The surface of interest on ribosomal protein L12 from Hexamitinae spans a set of strands, the helices beside them and several loops, including segments near both ends of the chain. It mixes hydrophobic, polar and charged side chains. The binder is a 70-residue miniprotein with two helices.

Target sequence: MPPKVDPNGEFDLYLRVKGGVALPAQSIAPKVGPYGLNPKMVGDKIMQETAAQGYKGIKVSIRLHSKQRQPTVFILPSSSTLIIKALKEGPRSEPKGTAHTHEGTIPFESIIDIAKQLRFKSYSQELSGTVREILGTCHSIGCNVNYNNSVMHPHDLIEKIQDGEVDVPQYDAPVDQLA

Starting binder: DDEFYEDLDELLEYGYYVLKGFRERFQKIKEKEEENGELNEEELRILFSSMYEMFKYMKEELEKILKKNQ

Structure prediction before any mutation:
Amino acid sequence: MPPKVDPNGEFDLYLRVKGGVALPAQSIAPKVGPYGLNPKMVGDKIMQETAAQGYKGIKVSIRLHSKQRQPTVFILPSSSTLIIKALKEGPRSEPKGTAHTHEGTIPFESIIDIAKQLRFKSYSQELSGTVREILGTCHSIGCNVNYNNSVMHPHDLIEKIQDGEVDVPQYDAPVDQLA
Amino acid sequence: DDEFYEDLDELLEYGYYVLKGFRERFQKIKEKEEENGELNEEELRILFSSMYEMFKYMKEELEKILKKNQ
């Protein structure tokens, strides 16, 4: 007689949503209803969690983890969402007063931190390559970078890194492995 | 076009997370089968359905990106 794995309704669903905004049930129900989850409850949890983590108004990827029909929301960072969030939060020593989004200036130290968070999915063998990927995203978003108290266009900073004029720390994070 | 590259990059990052998650979920399903001696057919069915929906979503989004840049 095989043992029954009794609370095994464990699964993950993946969504892209605008954070902190009421999600129309019409957009949620087809994605979660077949799996036995209440669309209104899920939508409310997504709105609450994304707002609480500072993603209001920012399109983000999420992992909806369900175990025993209890959904938990995990926010999955991407290059653009981390950059946009950093721009909206401003420097950590300042209260948020700047509302603007894609034309601000991000400190280079924040780009290093973002690159470290996203290292696991980078094609590059070194952190400097990941940093250049993030700078490419900065260009697409339209933000500039504060490097050594000088505001630089992302393309100019990419060139300086390629030329060896900017030192990027070595970082030996585990490479993402598909087990 | 900057908007095209941003849209494509965001779609690819979404796909990366989802594929990584599917592989991890499949590994956990296999581990439970080894522990319990029987396959959890509901969890496996949900995994396949989620994979189908993800590929469908990515196809639709890629088509939107391509149309936008015609």

All structures and binding outcomes described here come from computation, and none has been measured. Each design is made from, and compared with, the best one so far, called the reference. The first reference is the starting binder, which cannot be placed reliably on the target.

## Design 1: Y16H

Y16H, in binder helix 1, is predicted to impair binding. Histidine offers a smaller, more polar ring, but neither version has a well-defined position on the target, so contacts cannot explain the result.

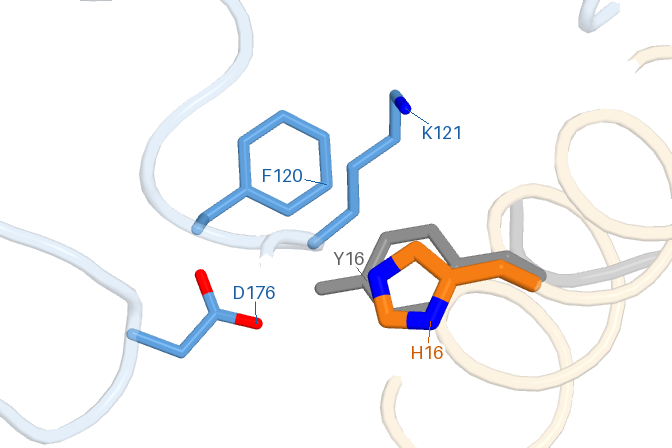
Y16H with target F120, K121 and D176, showing the old side chain in gray, the new one in orange and target residues in blue. These views use one predicted model apiece and draw its polar contacts as dashes; only those that persist from model to model count as bonds in the text.

## Design 2: E10L/S49D

E10L/S49D gives a poorer predicted binder. It removes a negative charge from helix 1 and adds one to helix 2. The complex remains uncertain, and the two effects cannot be separated.

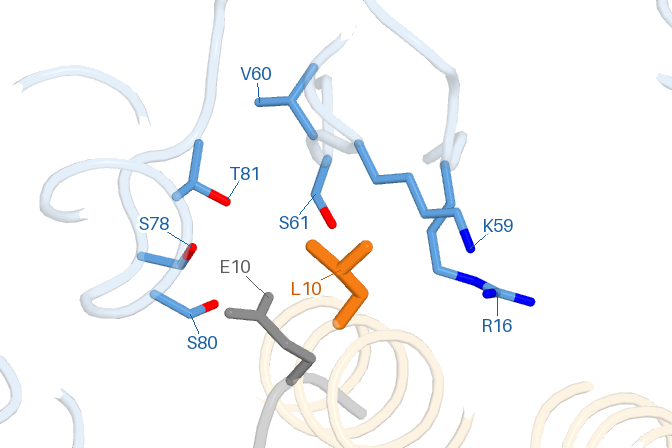
E10L with target residues including R16, K59, S78 and S80.

## Design 3: E13Q/R25Y

With E13Q/R25Y, the design is predicted to bind more weakly. Both swaps replace charged side chains on helix 1 with neutral ones, and no dependable interface emerges to show which matters.

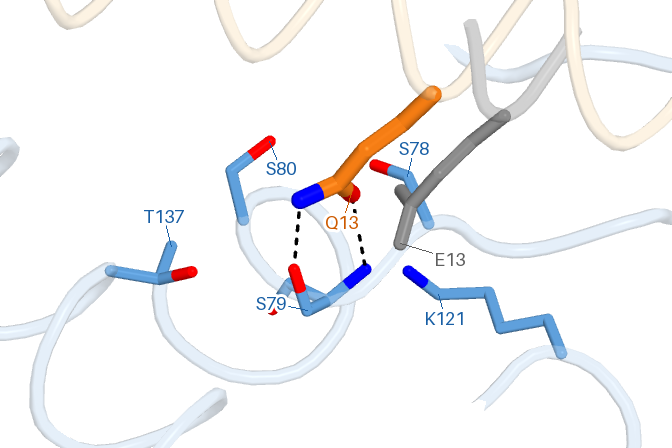
E13Q with target S78, S79, S80, K121 and T137.

## Design 4: I46A

I46A is predicted to be neutral. Trimming this helix 2 side chain to a methyl group leaves the binder's placement unresolved, and the swap is not kept.

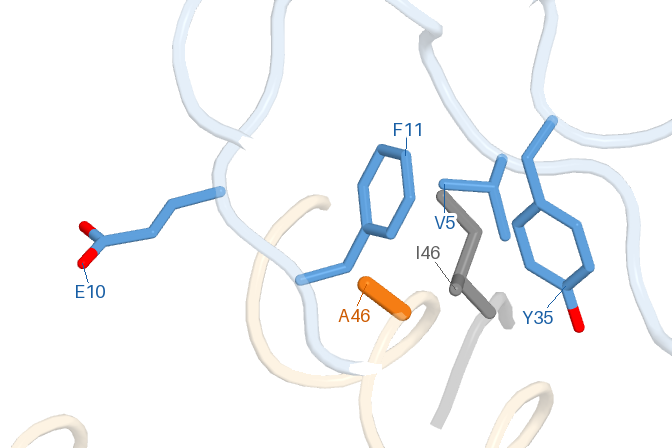
I46A with target V5, E10, F11 and Y35.

## Design 5: R23V/R25W

The pair R23V/R25W is predicted to be deleterious. Hydrophobic side chains replace two arginines on helix 1, yet the added nonpolar surface does not settle the binder onto a site.

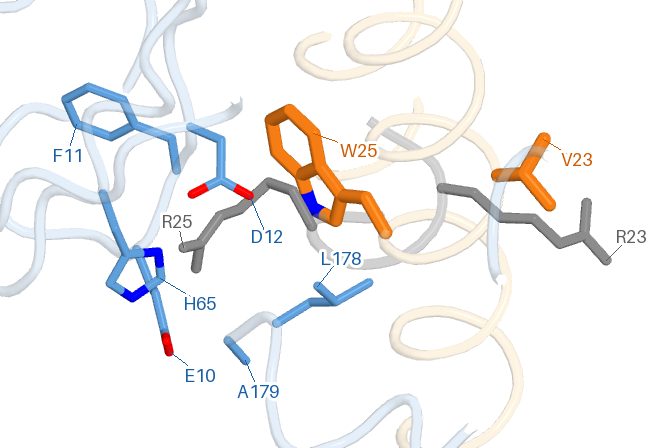
R23V/R25W with target residues including F11, D12 and L178.

## Design 6: R25N

R25N is predicted to be tolerated, with no clear gain. The binder now takes a defined position, in which N25 lies against target F11 and hydrogen-bonds to the backbone of target D12. An amide suits exposed strand backbone, but these contacts bring no overall advantage, and the starting binder remains the reference.

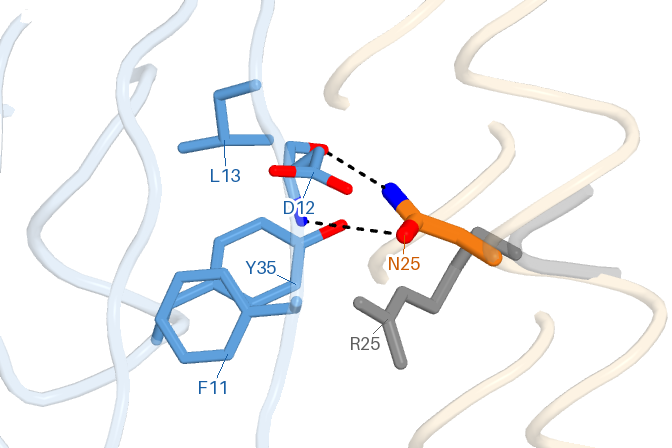
R25N with target F11, D12, L13 and Y35, with the old binder superimposed on the new pose.

## Design 7: E10K/R25N

E10K/R25N is predicted to impair binding, and the placement seen with R25N alone disappears. Since R25N by itself is neutral, the charge reversal at binder position 10 is the likely cause.

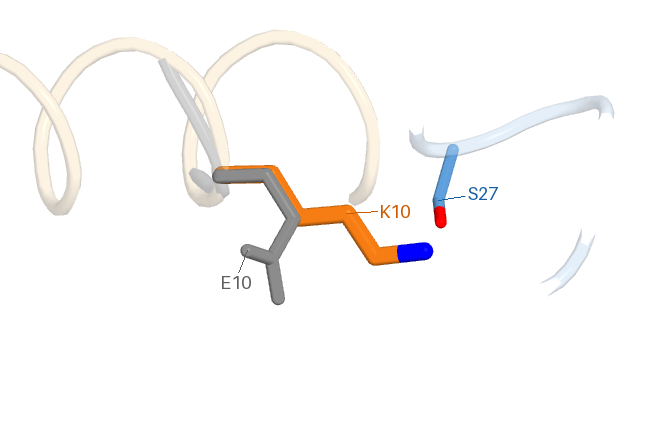
E10K with target S27, with the old binder overlaid on the new pose.

## Design 8: Y16Q/R25F

Y16Q/R25F is a poorer predicted binder. Helix 1 loses an aromatic ring at one position and gains one at another, with no trustworthy contacts to interpret. Every design with an aromatic residue at position 25 has fared worse, though always alongside another swap.

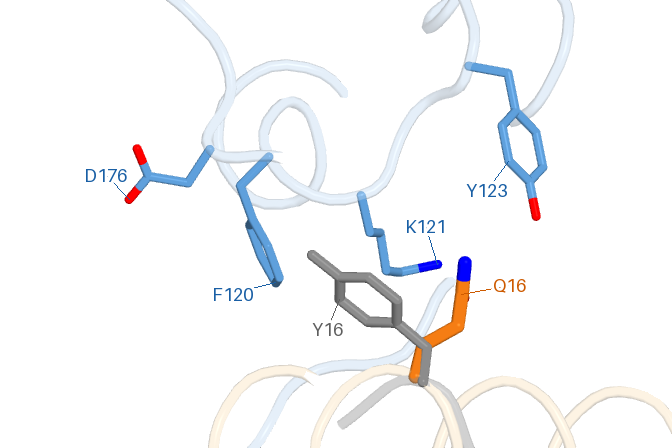
Y16Q with target F120, K121, Y123 and D176.

## Design 9: I46F

I46F is predicted to improve binding and becomes the reference. The previously unplaced binder now docks, with F46 on helix 2 nestled against target P3, V5, F11 and Y35. Because alanine and isoleucine perform alike here, the larger ring probably reaches a hydrophobic patch that neither can cover.

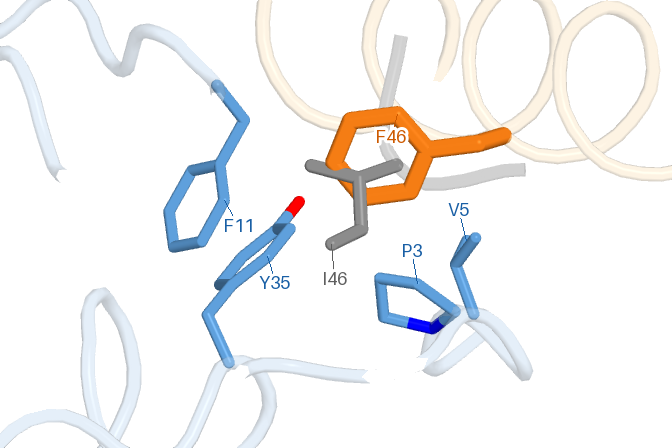
I46F with target P3, V5, F11 and Y35.

## Design 10: E10N/E42L

E10N/E42L is predicted to be severely damaging. In the reference, binder E10 forms a salt bridge with target R16 and hydrogen bonds with target S78 and S80, while E42 on helix 2 makes no persistent contact. After the swaps, the complex is no longer well defined. Asparagine cannot pair charges with arginine, which makes E10N the likelier cause, although E42L may contribute.

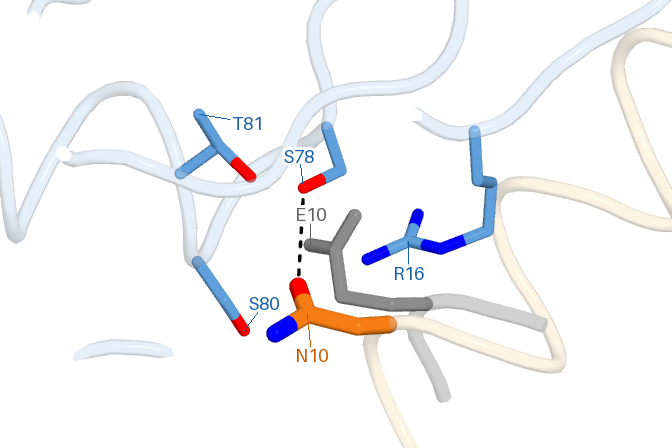
E10N with target R16, S78, S80 and T81.

## Design 11: Y17W

The Y17W design is predicted to bind more weakly. Y17 on helix 1 rests on target L76 and P77 and hydrogen-bonds to the P77 backbone, whereas the tryptophan version cannot be placed reliably. The bulkier ring, which lacks the hydroxyl, may be unable to reproduce that fit.

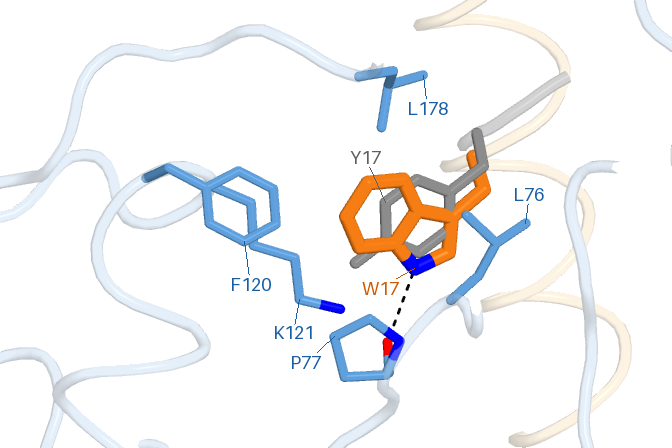
Y17W with target L76, P77, F120, K121 and L178.

## Design 12: Y16Q/Y57E

Y16Q/Y57E is predicted to be deleterious. In the reference, binder Y16 leans on target K121, while Y57 on helix 2 contacts target L15 and K31 and hydrogen-bonds to the backbone of target R16. With both rings gone, the docking becomes uncertain. Lost aromatic packing is a plausible reason, but neither swap is tested alone.

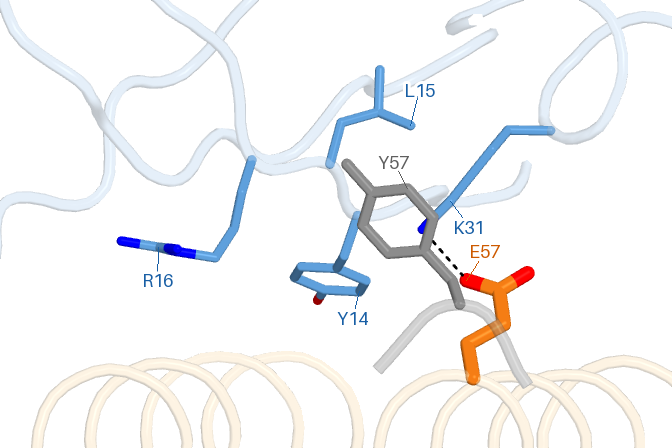
Y57E with target Y14, L15, R16 and K31.

## Design 13: K20R/M54Q

With K20R/M54Q, the design is predicted to bind far more tightly, and both swaps join I46F in the reference. On helix 1, K20 only grazes target L178, whereas R20 lies against target F120 and L178 and forms a salt bridge with target D176. On helix 2, Q54 keeps methionine's contact with target Y14 and adds a hydrogen bond to that residue's backbone. Binder Y17 also gains contact with target Y14, and binder F46 with target P7.

Arginine's flat, charged end suits a site with both hydrophobic and acidic groups, and glutamine's amide can satisfy strand backbone as methionine cannot. Either could underlie the gain.

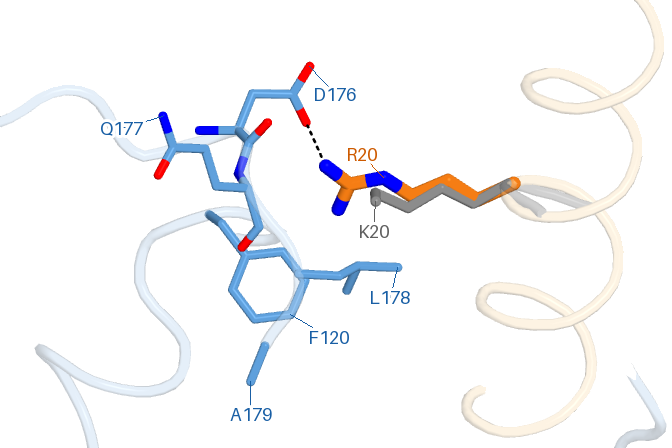
K20R with target F120, D176, Q177, L178 and A179.

## Design 14: E10K/E61D

E10K/E61D is predicted to impair binding. Binder position 10 gives up its salt bridge to target R16 and its hydrogen bonds to target S78 and S80, touching target T81 instead. On helix 2, D61 forms a salt bridge with target R16, which E61 only brushes. Among other shifts, binder L11 gains contact with that arginine, while binder E43 and F46 lose target N8 and P7, respectively. The new salt bridge apparently fails to offset putting lysine near a basic part of the target.

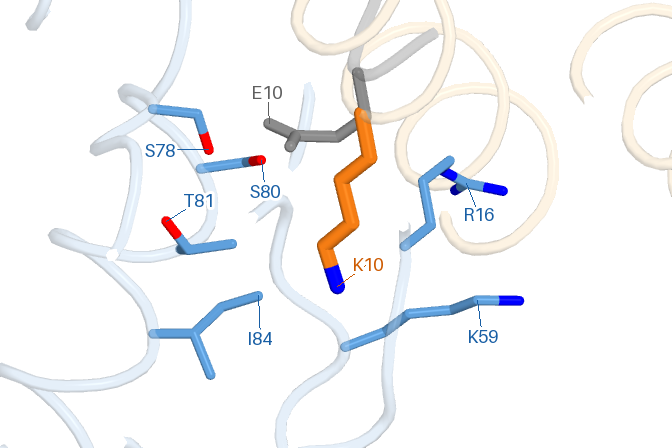
E10K with target residues including R16, K59, S80 and T81.

## Design 15: E6A/E13F

E6A/E13F is predicted to be advantageous, and both helix 1 swaps are carried forward. E6 scarcely reaches target I141, while A6 sits against it and hydrogen-bonds through its own backbone to target S80. Position 13 trades a salt bridge with target K121 for broader packing across target S78, S79, L118 and K121.

Nearby, binder D2 meets target I141 and binder D7 gains a salt bridge with target R16, although binder E10 loses its hydrogen bonds to target S78 and S80. A small residue and a large ring may together seat the helix more snugly, but their separate contributions are unknown.

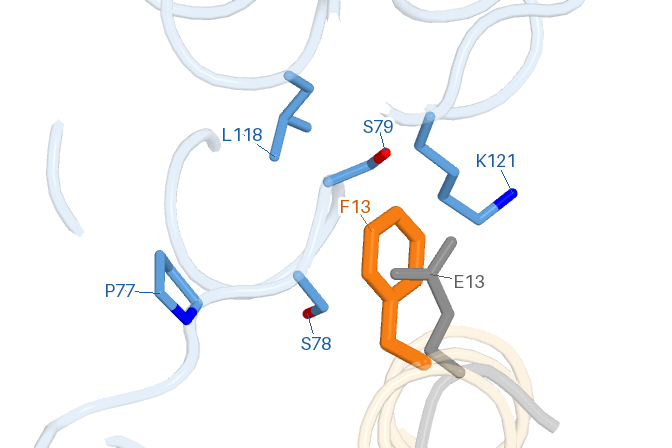
E13F with target P77, S78, S79, L118 and K121.

## Design 16: Y5F/R20K

Y5F/R20K is predicted to be neutral, so the reference stands. On helix 1, F5 keeps tyrosine's contact with target S140 and adds target I141. K20 retains target L178 but loses F120 and the salt bridge to D176, while helix 2 gains contacts at the target's N-terminus. Tolerance of lysine hints that M54Q matters more than K20R in design 13, although Y5F could be masking a loss.

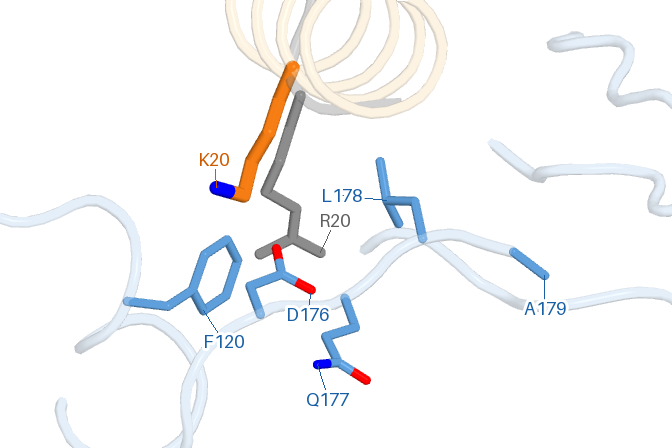
R20K with target F120, D176, Q177, L178 and A179.

## The best design and what the target favors

Design 15 is the best overall. It carries E6A/E13F/K20R/I46F/M54Q, has a confidently modelled interface and is a far better predicted binder than the start.

Final binder: DDEFYADLDELLFYGYYVLRGFRERFQKIKEKEEENGELNEEELRFLFSSMYEQFKYMKEELEKILKKNQ

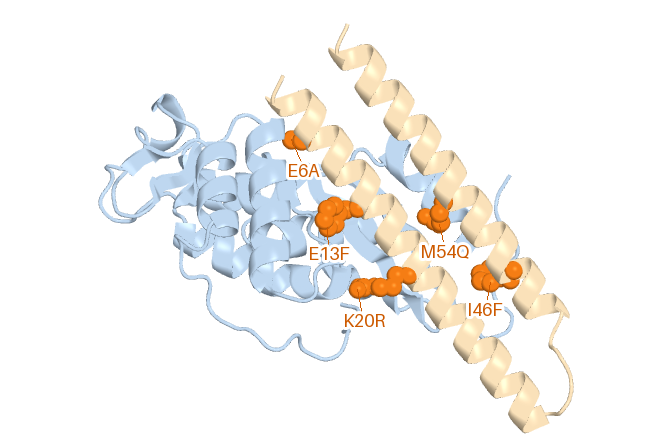
The final complex, with the target in pale blue, the binder in pale orange and side chains that differ from the start as orange spheres.

The predictions favor aromatic side chains over the target's hydrophobic patches. The clearest case is phenylalanine at binder position 46, against target V5 and F11. Tyrosine is preferred to tryptophan at position 17, beside target L76 and P77. Binder F13 near target L118, Y16 near target F120 and K121, Y57 near target L15 and the small A6 near target I141 extend the packing, although their support comes mostly from paired swaps.

The predictions also favor polar groups matched to the target's strands. Acidic residues at binder positions 7, 10 and 61 pair with target R16 in the final model, and an amide at position 54 engages the backbone of target Y14. Arginine at position 20 reaches target D176, though lysine may suffice.

The changes to avoid, on these predictions, are removing or reversing the negative charge at binder position 10, enlarging the ring at position 17, and exchanging the tyrosines at positions 16 and 57 for smaller, more polar side chains.